The target is a metal-sensitive transcriptional repressor from Thermosporothrix.

Target sequence: MKEQERYEYLRRQIRKECKRIRQLLRDGVTPEHARTIRRCNQRIAQCVLQLDQCIGRDRTDDILARIYIRLGLVNVNVRSLTPSVIAEIHE

Starting antibody Fv, with heavy (HC) and light (LC) chains each numbered sequentially: VH: QVQLVQSGAEVKKPGASVKVSCRASGYTFTDYGISWVRQAPGQGLEWMGWIIPYDDDTDYSQKLQGRVTMTTDTSTNTVYMELRTLQSDDTAVYYCARLDGFGEDKPAPSSMDVWGQGTTVTVSS VL: DVVMTQSPLSLPVTLGQPASISCRSSQSLLNLLGITNLNWFQQGPGQSPRRLIYKVSNRASGVPDRFSGSGSGTDFTLKISRVEAEDVGVYYCMQNYLFLFTFGGGTKVEIK

This is the structural model for those sequences.
């Protein structure tokens, strides 16, 4: 289905960006890494807006929570606790 | 009793692939993740990646990304690790090990609590 | 990436004497939940590794109380209060920071 393919694509892109953020945290956060994390978060935000249109906000929040938890990126409130907040805490 | 039983020794030529199996018993297969660790002769332990049987999610070490694939067969409680484009420095004992997490009730693993017996893979011309 | 450095590489000990093994990480292992997942494994000659310690200081089931772990941040220690003959083997620390794993290089414990 076209809708299912779009859902899978967006989920995969979010996970890819989150994995990139995780690796940057494991490499140690520099000013360059912080800038890259911000760009990753911007791409995640764009995917989230499209997921909201595709499957609704509540299901999108569940998906984000699962991705963050599975990668160890801690998540209680997905939209207010982003990987960029994690990067700032880590400084 | 919790056990991980691995497939037998393999001898391969450079450029080939190897697929090692790890059969789990004595616990609910989908309640725990499985990690793979290898050890070259006379060397230390090297983590390769993990797989979550519950949903087939995987993560691989940066060094092996692109060459390793892990899969499951829940009908036989078995995890597979395939390493492609083998070179001589891939000669090692390959272990599977159960993670103490990545299940519904225990989402966050700390460690590897049960280890398989190891599978020797030899890559030689 | 997170690098784990063990010392010493080789540790000859006298039976009944204490042994101490050091493990240092390239960055803090304290995660965002306040948990430090630093682990120790023992590998006897010709055997699979077995878990000794998880979360810095928790002994795994069946591990004798002569083994203890300690440390925080980047510095961690495994101690054996009185070395016995069955303690011969290689000891590895392992980090788990954000669910990716790295082992230390190992410390070989031998009886003098």

All structures and outcomes here are computed predictions about the binding interface, not measurements.

## Candidate 1

What happens if we mutate LC tyrosine 97 to glutamine and LC leucine 100 to tryptophan?

Prediction: The candidate is expected to be a far weaker binder than the start. Originally, both residues lie against target Arg26 and hydrogen-bond to it through their backbones, while LC Leu100 also touches target Arg22. The mutant cannot be placed reliably, so its contacts are unknown. The start remains the running best.

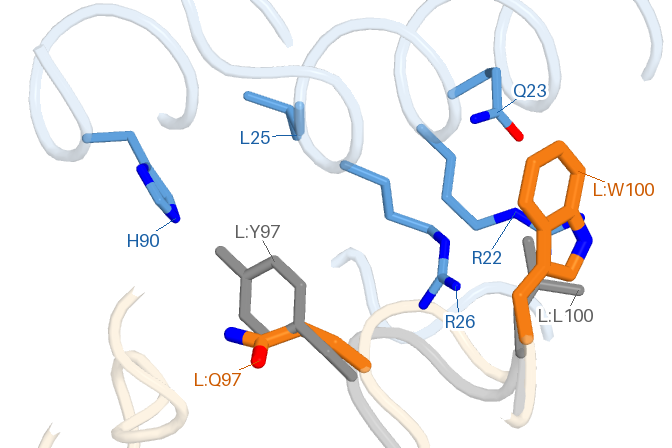
LC tyrosine 97 to glutamine and leucine 100 to tryptophan, overlaid on the earlier pose near target Arg22 and Arg26, with old side chains gray, new ones orange and target residues blue. Throughout, dashed lines are the polar contacts of just the one model drawn; the discussion ignores those that don't recur across predictions.

## Candidate 2

What if LC tyrosine 97 to glutamine comes instead with LC glutamine 95 to tyrosine?

Prediction: Again, a much weaker binder is expected. LC Gln95 only grazes target Arg26, and no dependable pose shows what its replacement does. The shared mutation suggests that the LC Tyr97 ring matters, though neither candidate isolates it.

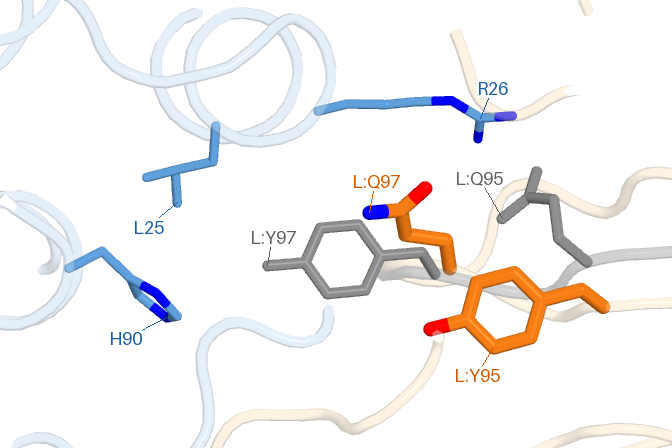
LC glutamine 95 to tyrosine and tyrosine 97 to glutamine, near target Leu25 and Arg26.

## Candidate 3

How do LC leucine 32 to methionine and LC tyrosine 97 to tryptophan fare?

Prediction: This pair is expected to give a weaker binder. LC residue 32 trades the hydrophobic target Ile86 for polar Asn75, plausibly a poorer partner. LC Trp97 preserves the contacts with target Arg26. Elsewhere some contacts form, but HC Trp50 leaves target Arg70 and LC Gln27 loses its hydrogen bond to target Arg26.

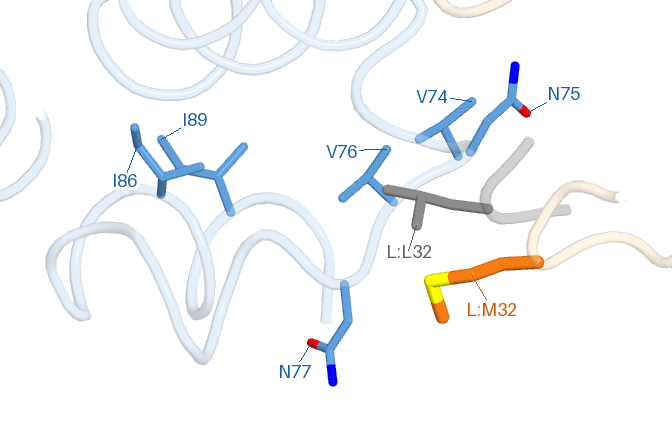
LC leucine 32 to methionine, near target Asn75 and Ile86.

## Candidate 4

What follows from mutating LC glutamine 95 to aspartate and LC phenylalanine 99 to asparagine?

Prediction: We expect a stronger binder, and both mutations enter the running best. LC Asp95 turns a glancing contact with target Arg26 into a salt bridge, and LC Thr102 gains a hydrogen bond to the same arginine.

Where LC Phe99 rests on target Arg70, Leu71 and Gly72, asparagine hydrogen-bonds to the backbone of target Ile69 and Arg70 while still touching Leu71. A helix ends here, and helix ends often leave backbone groups free for a small amide to bind. Either mutation, or both, could explain the gain.

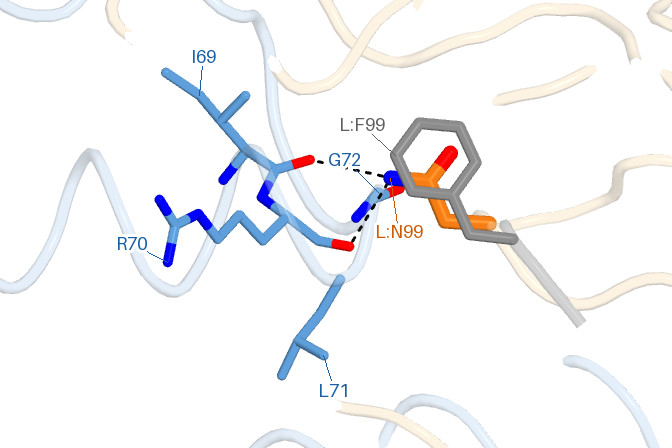
LC phenylalanine 99 to asparagine, beside target Ile69 through Gly72.

## Candidate 5

What do HC aspartate 59 to tryptophan, HC phenylalanine 102 to aspartate and LC phenylalanine 101 to valine do together?

Prediction: The result is expected to be a far weaker binder than the running best. There, HC Asp59 forms salt bridges with target Lys19 and Arg22, HC Phe102 leans on target Arg70, and LC Phe101 brushes target Arg26. Losing the salt bridges is a plausible cause, but the mutant has no trustworthy pose to inspect.

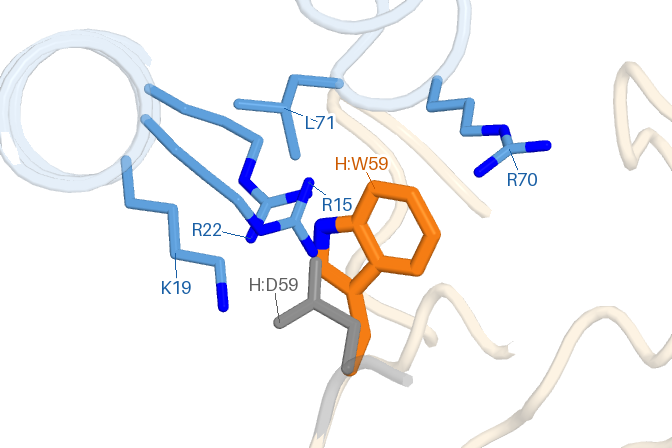
HC aspartate 59 to tryptophan, overlaid on the earlier pose near target Lys19 and Arg22.

## Candidate 6

Where do HC tyrosine 54 to leucine, LC asparagine 99 to alanine and LC threonine 102 to valine take us?

Prediction: They are expected to make a weaker binder. LC Ala99 still touches target Leu71 but loses the hydrogen bonds to the target backbone, and LC Val102 lacks the hydroxyl that binds target Arg26. HC residue 54 gives up only faint contacts, so the lost hydrogen bonds seem the likelier cause.

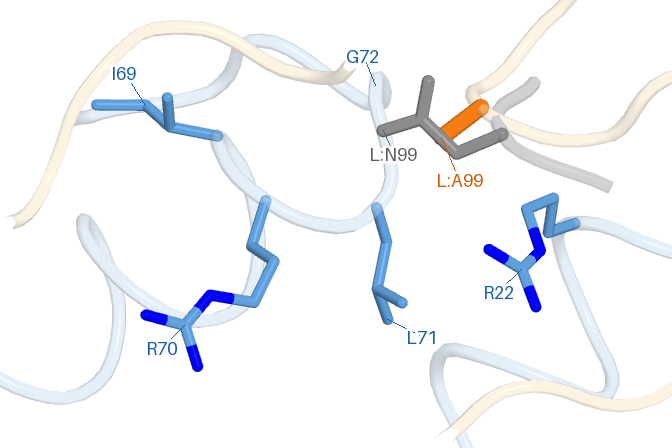
LC asparagine 99 to alanine, near target Ile69, Arg70 and Leu71.

## Candidate 7

What about HC tyrosine 54 to arginine, HC aspartate 59 to glutamine and LC leucine 98 to arginine?

Prediction: A weaker binder is expected, in a different pose. HC Gln59 exchanges two salt bridges for a hydrogen bond to target Arg26, LC residue 98 moves from target Arg22 and Leu25 to Val74, and HC Arg54 finds no lasting partner. Added positive charge probably suits this arginine-rich surface poorly.

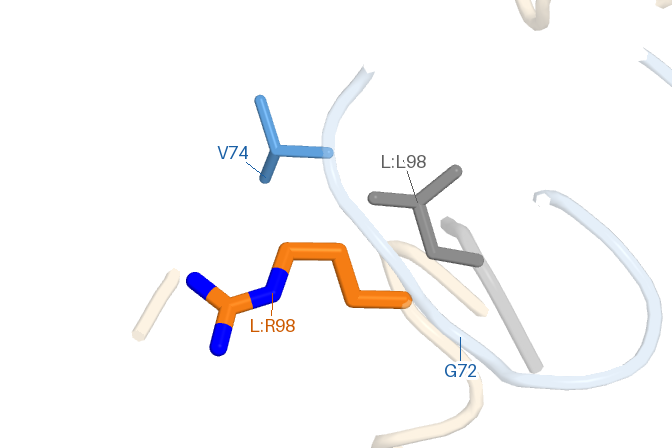
LC leucine 98 to arginine near target Gly72 and Val74, with the old binder overlaid on the new pose.

## Candidate 8

How does the design respond to HC isoleucine 52 to tyrosine, LC tyrosine 97 to asparagine and LC asparagine 99 to histidine?

Prediction: It is expected to be a weaker binder. HC residue 52 still touches target Arg70, and LC His99 hydrogen-bonds to the target backbone at Arg70 and Gly72. LC Asn97 keeps its backbone bond to target Arg26 but no longer lies against that residue, which may be the costly change.

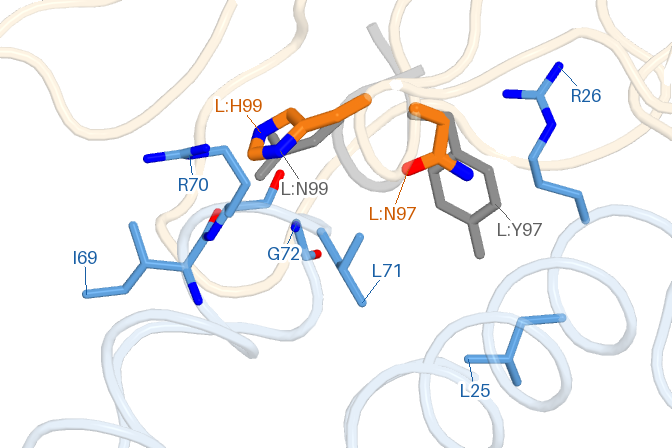
LC tyrosine 97 to asparagine and asparagine 99 to histidine, near target Arg26, Arg70 and Gly72.

## Candidate 9

And if LC asparagine 99 to histidine is paired with HC isoleucine 52 to alanine?

Prediction: Expected binding is about unchanged, and the running best stays. HC Ala52 hardly reaches target Arg70, while LC His99 bonds to the target backbone at Arg70 and Gly72 instead of Ile69 and Arg70. Histidine thus seems an acceptable substitute, pointing to the other mutations in candidate 8.

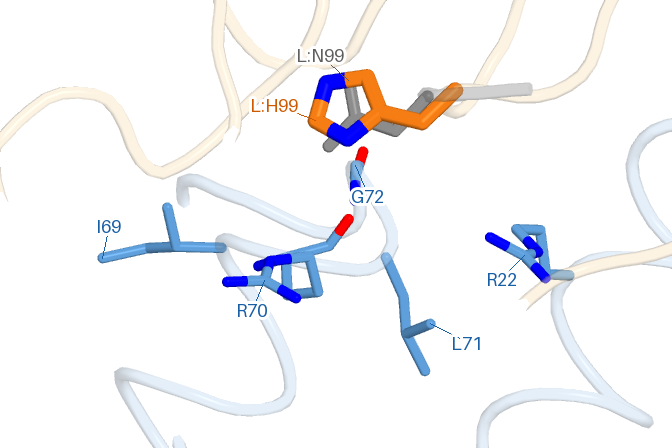
LC asparagine 99 to histidine, beside target Ile69 through Gly72.

## Candidate 10

What comes of HC aspartate 59 to lysine with LC leucine 33 to tryptophan?

Prediction: We expect a far weaker binder, with no reliable pose. Lysine replaces the partner of target Lys19 and Arg22 with a like charge, so repulsion is a reasonable guess. Extra bulk at LC position 33, where leucine meets target Asn75, could also contribute.

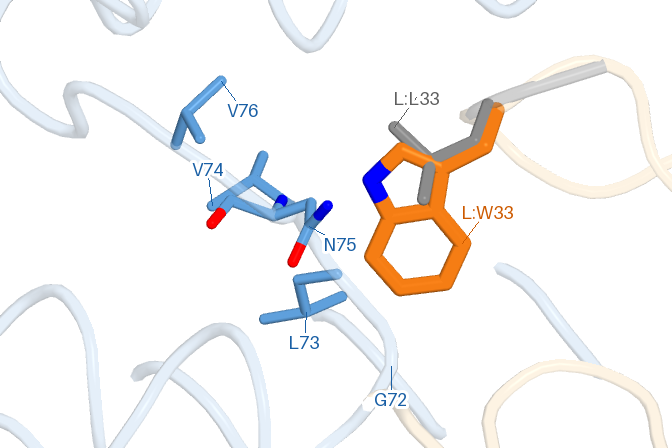
LC leucine 33 to tryptophan, near target Val74 and Asn75.

## Candidate 11

What is the effect of HC phenylalanine 102 to tyrosine and LC leucine 100 to asparagine?

Prediction: This is expected to be a comparable binder, and neither mutation is kept. HC Tyr102 loses contact with target Arg70, while LC Leu98 gains a backbone hydrogen bond to target Arg22. LC Asn100 reproduces leucine's contacts with target Arg22 and Arg26, suggesting that this position need not be hydrophobic.

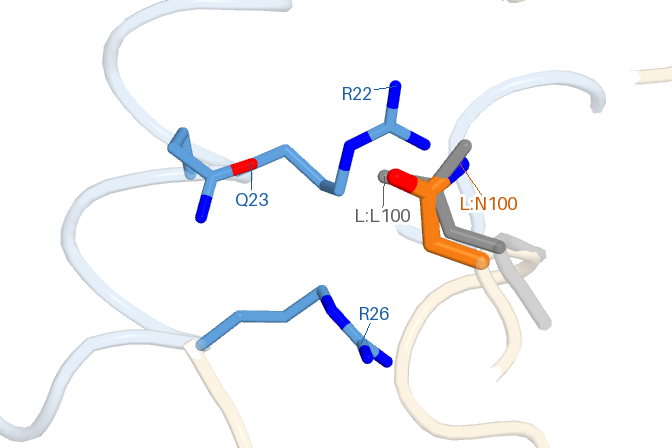
LC leucine 100 to asparagine, near target Arg22, Gln23 and Arg26.

## Candidate 12

How do HC tyrosine 54 to leucine, HC phenylalanine 102 to tyrosine and LC leucine 98 to threonine compare with the running best?

Prediction: The expectation is a weaker binder, with a shifted pose. HC Leu54 makes no lasting contact, while HC Tyr102 and LC Thr98 gain hydrogen bonds to target Arg70 and Arg26, respectively. However, threonine loses leucine's hydrophobic contact with target Leu25, for which the new bonds may not compensate.

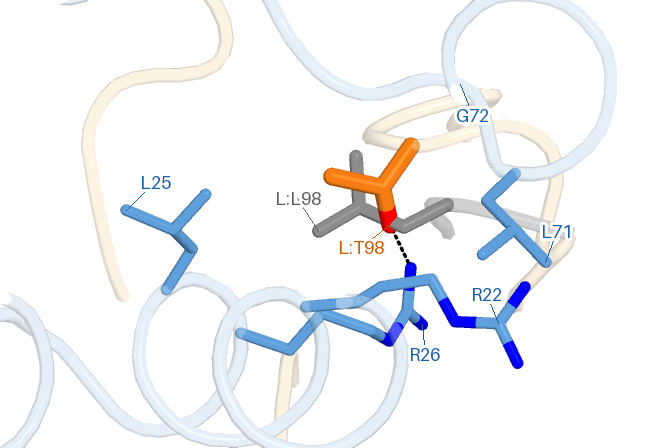
LC leucine 98 to threonine, near target Arg22, Leu25 and Arg26.

## Candidate 13

What if we mutate HC lysine 106 to tyrosine and LC asparagine 99 to glutamine?

Prediction: The candidate is expected to be a weaker binder. Neither residue at HC position 106 engages the target consistently. LC Gln99 touches target Leu71 but loses the bonds to the target backbone, perhaps because its extra carbon misplaces the amide. HC Phe102 also leaves target Arg70.

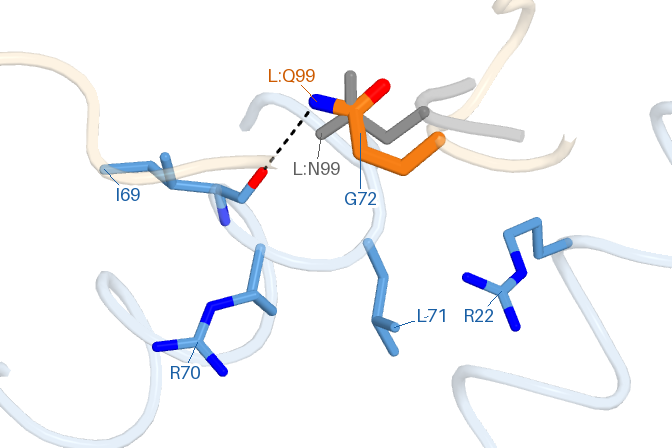
LC asparagine 99 to glutamine, near target Ile69, Arg70 and Leu71.

## Candidate 14

What happens with HC tyrosine 54 to glycine and LC asparagine 99 to glycine?

Prediction: Here too, a weaker binder is expected. HC Gly54 loses tyrosine's slight contacts, and LC Gly99 merely skims target Leu71 and Gly72. Gains elsewhere, including a salt bridge from HC Asp57 to target Arg11, apparently do not offset asparagine's lost hydrogen bonds. The glycines may also loosen their loops.

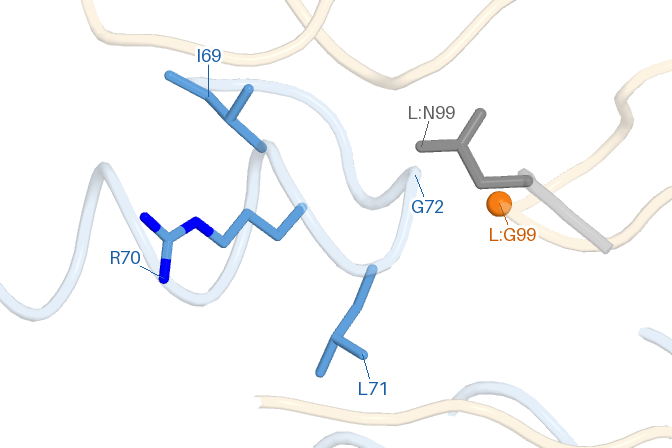
LC asparagine 99 to glycine, beside target Ile69 through Gly72.

## Candidate 15

How does the interface take two aromatic rings, LC leucine 32 to phenylalanine and LC leucine 98 to tyrosine?

Prediction: They are expected to yield a weaker binder. LC residue 32 moves from target Leu73 to Val74, and LC Tyr98 retains target Arg22 and Leu25 while adding Arg26. These contacts do not explain the decline.

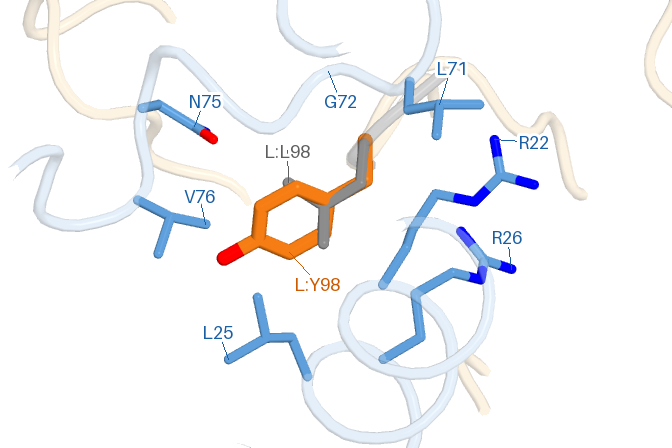
LC leucine 98 to tyrosine, near target Arg22, Leu25 and Arg26.

## Candidate 16

What results from HC aspartate 57 to serine, HC glycine 103 to phenylalanine and LC phenylalanine 101 to asparagine?

Prediction: This is expected to be a stronger binder, and all three mutations are kept. HC Ser57 gives up salt bridges with target Arg15 and Arg70 but touches and hydrogen-bonds to the latter. Where glycine has no stable contact, HC Phe103 reaches target Ile69 and Val74. LC residue 101 still only grazes target Arg26.

Nearby, HC Phe102 leaves target Arg70, while the backbones of HC Pro107 and LC Leu98 gain hydrogen bonds to target Arg70 and Arg22, respectively. Covering hydrophobic surface with the new ring plausibly helps, but no candidate isolates it.

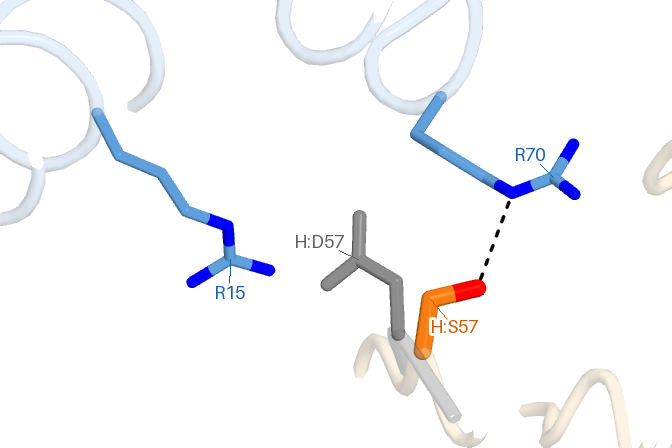
HC aspartate 57 to serine, near target Arg15 and Arg70.

## What the predictions favor

The best design overall is candidate 16, which also carries the mutations of candidate 4. It is expected to be a stronger binder than the start, and its interface is predicted with moderate confidence.

Final sequence: VH: QVQLVQSGAEVKKPGASVKVSCRASGYTFTDYGISWVRQAPGQGLEWMGWIIPYDDSTDYSQKLQGRVTMTTDTSTNTVYMELRTLQSDDTAVYYCARLDGFFEDKPAPSSMDVWGQGTTVTVSS VL: DVVMTQSPLSLPVTLGQPASISCRSSQSLLNLLGITNLNWFQQGPGQSPRRLIYKVSNRASGVPDRFSGSGSGTDFTLKISRVEAEDVGVYYCMDNYLNLNTFGGGTKVEIK

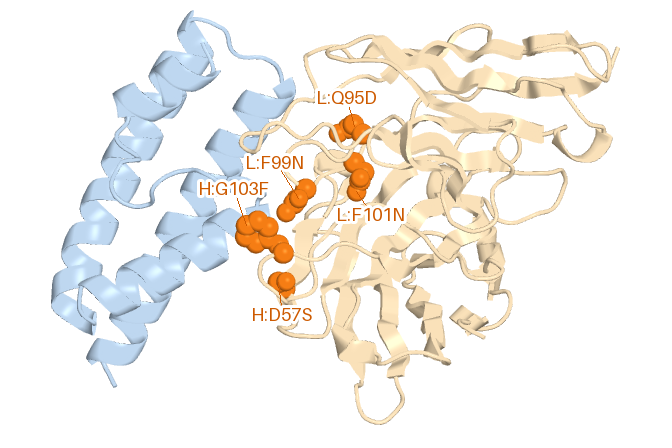
The final complex, with the target pale blue, the binder pale orange and side chains that differ from the start as orange spheres.

Because mutations come in groups, preferences at single positions are inferences. The predictions favor surrounding three target arginines. Target Arg26 takes acidic partners, LC Asp1 and Asp95, along with the LC Thr102 hydroxyl and the LC Tyr97 ring. Target Arg22 pairs with HC Asp59 and meets LC Leu98 and either leucine or asparagine at LC position 100. Target Arg70 sits among HC Trp50, Ile52, Asp55 and Ser57.

They also favor asparagine or histidine at LC position 99 to hydrogen-bond to the target backbone, and hydrophobic cover from HC Phe103 over target Ile69 and Val74. They disfavor removing or reversing the charge of HC Asp59, replacing LC Tyr97 or Leu98 with the alternatives tried, and giving LC position 99 a residue that misses those hydrogen bonds.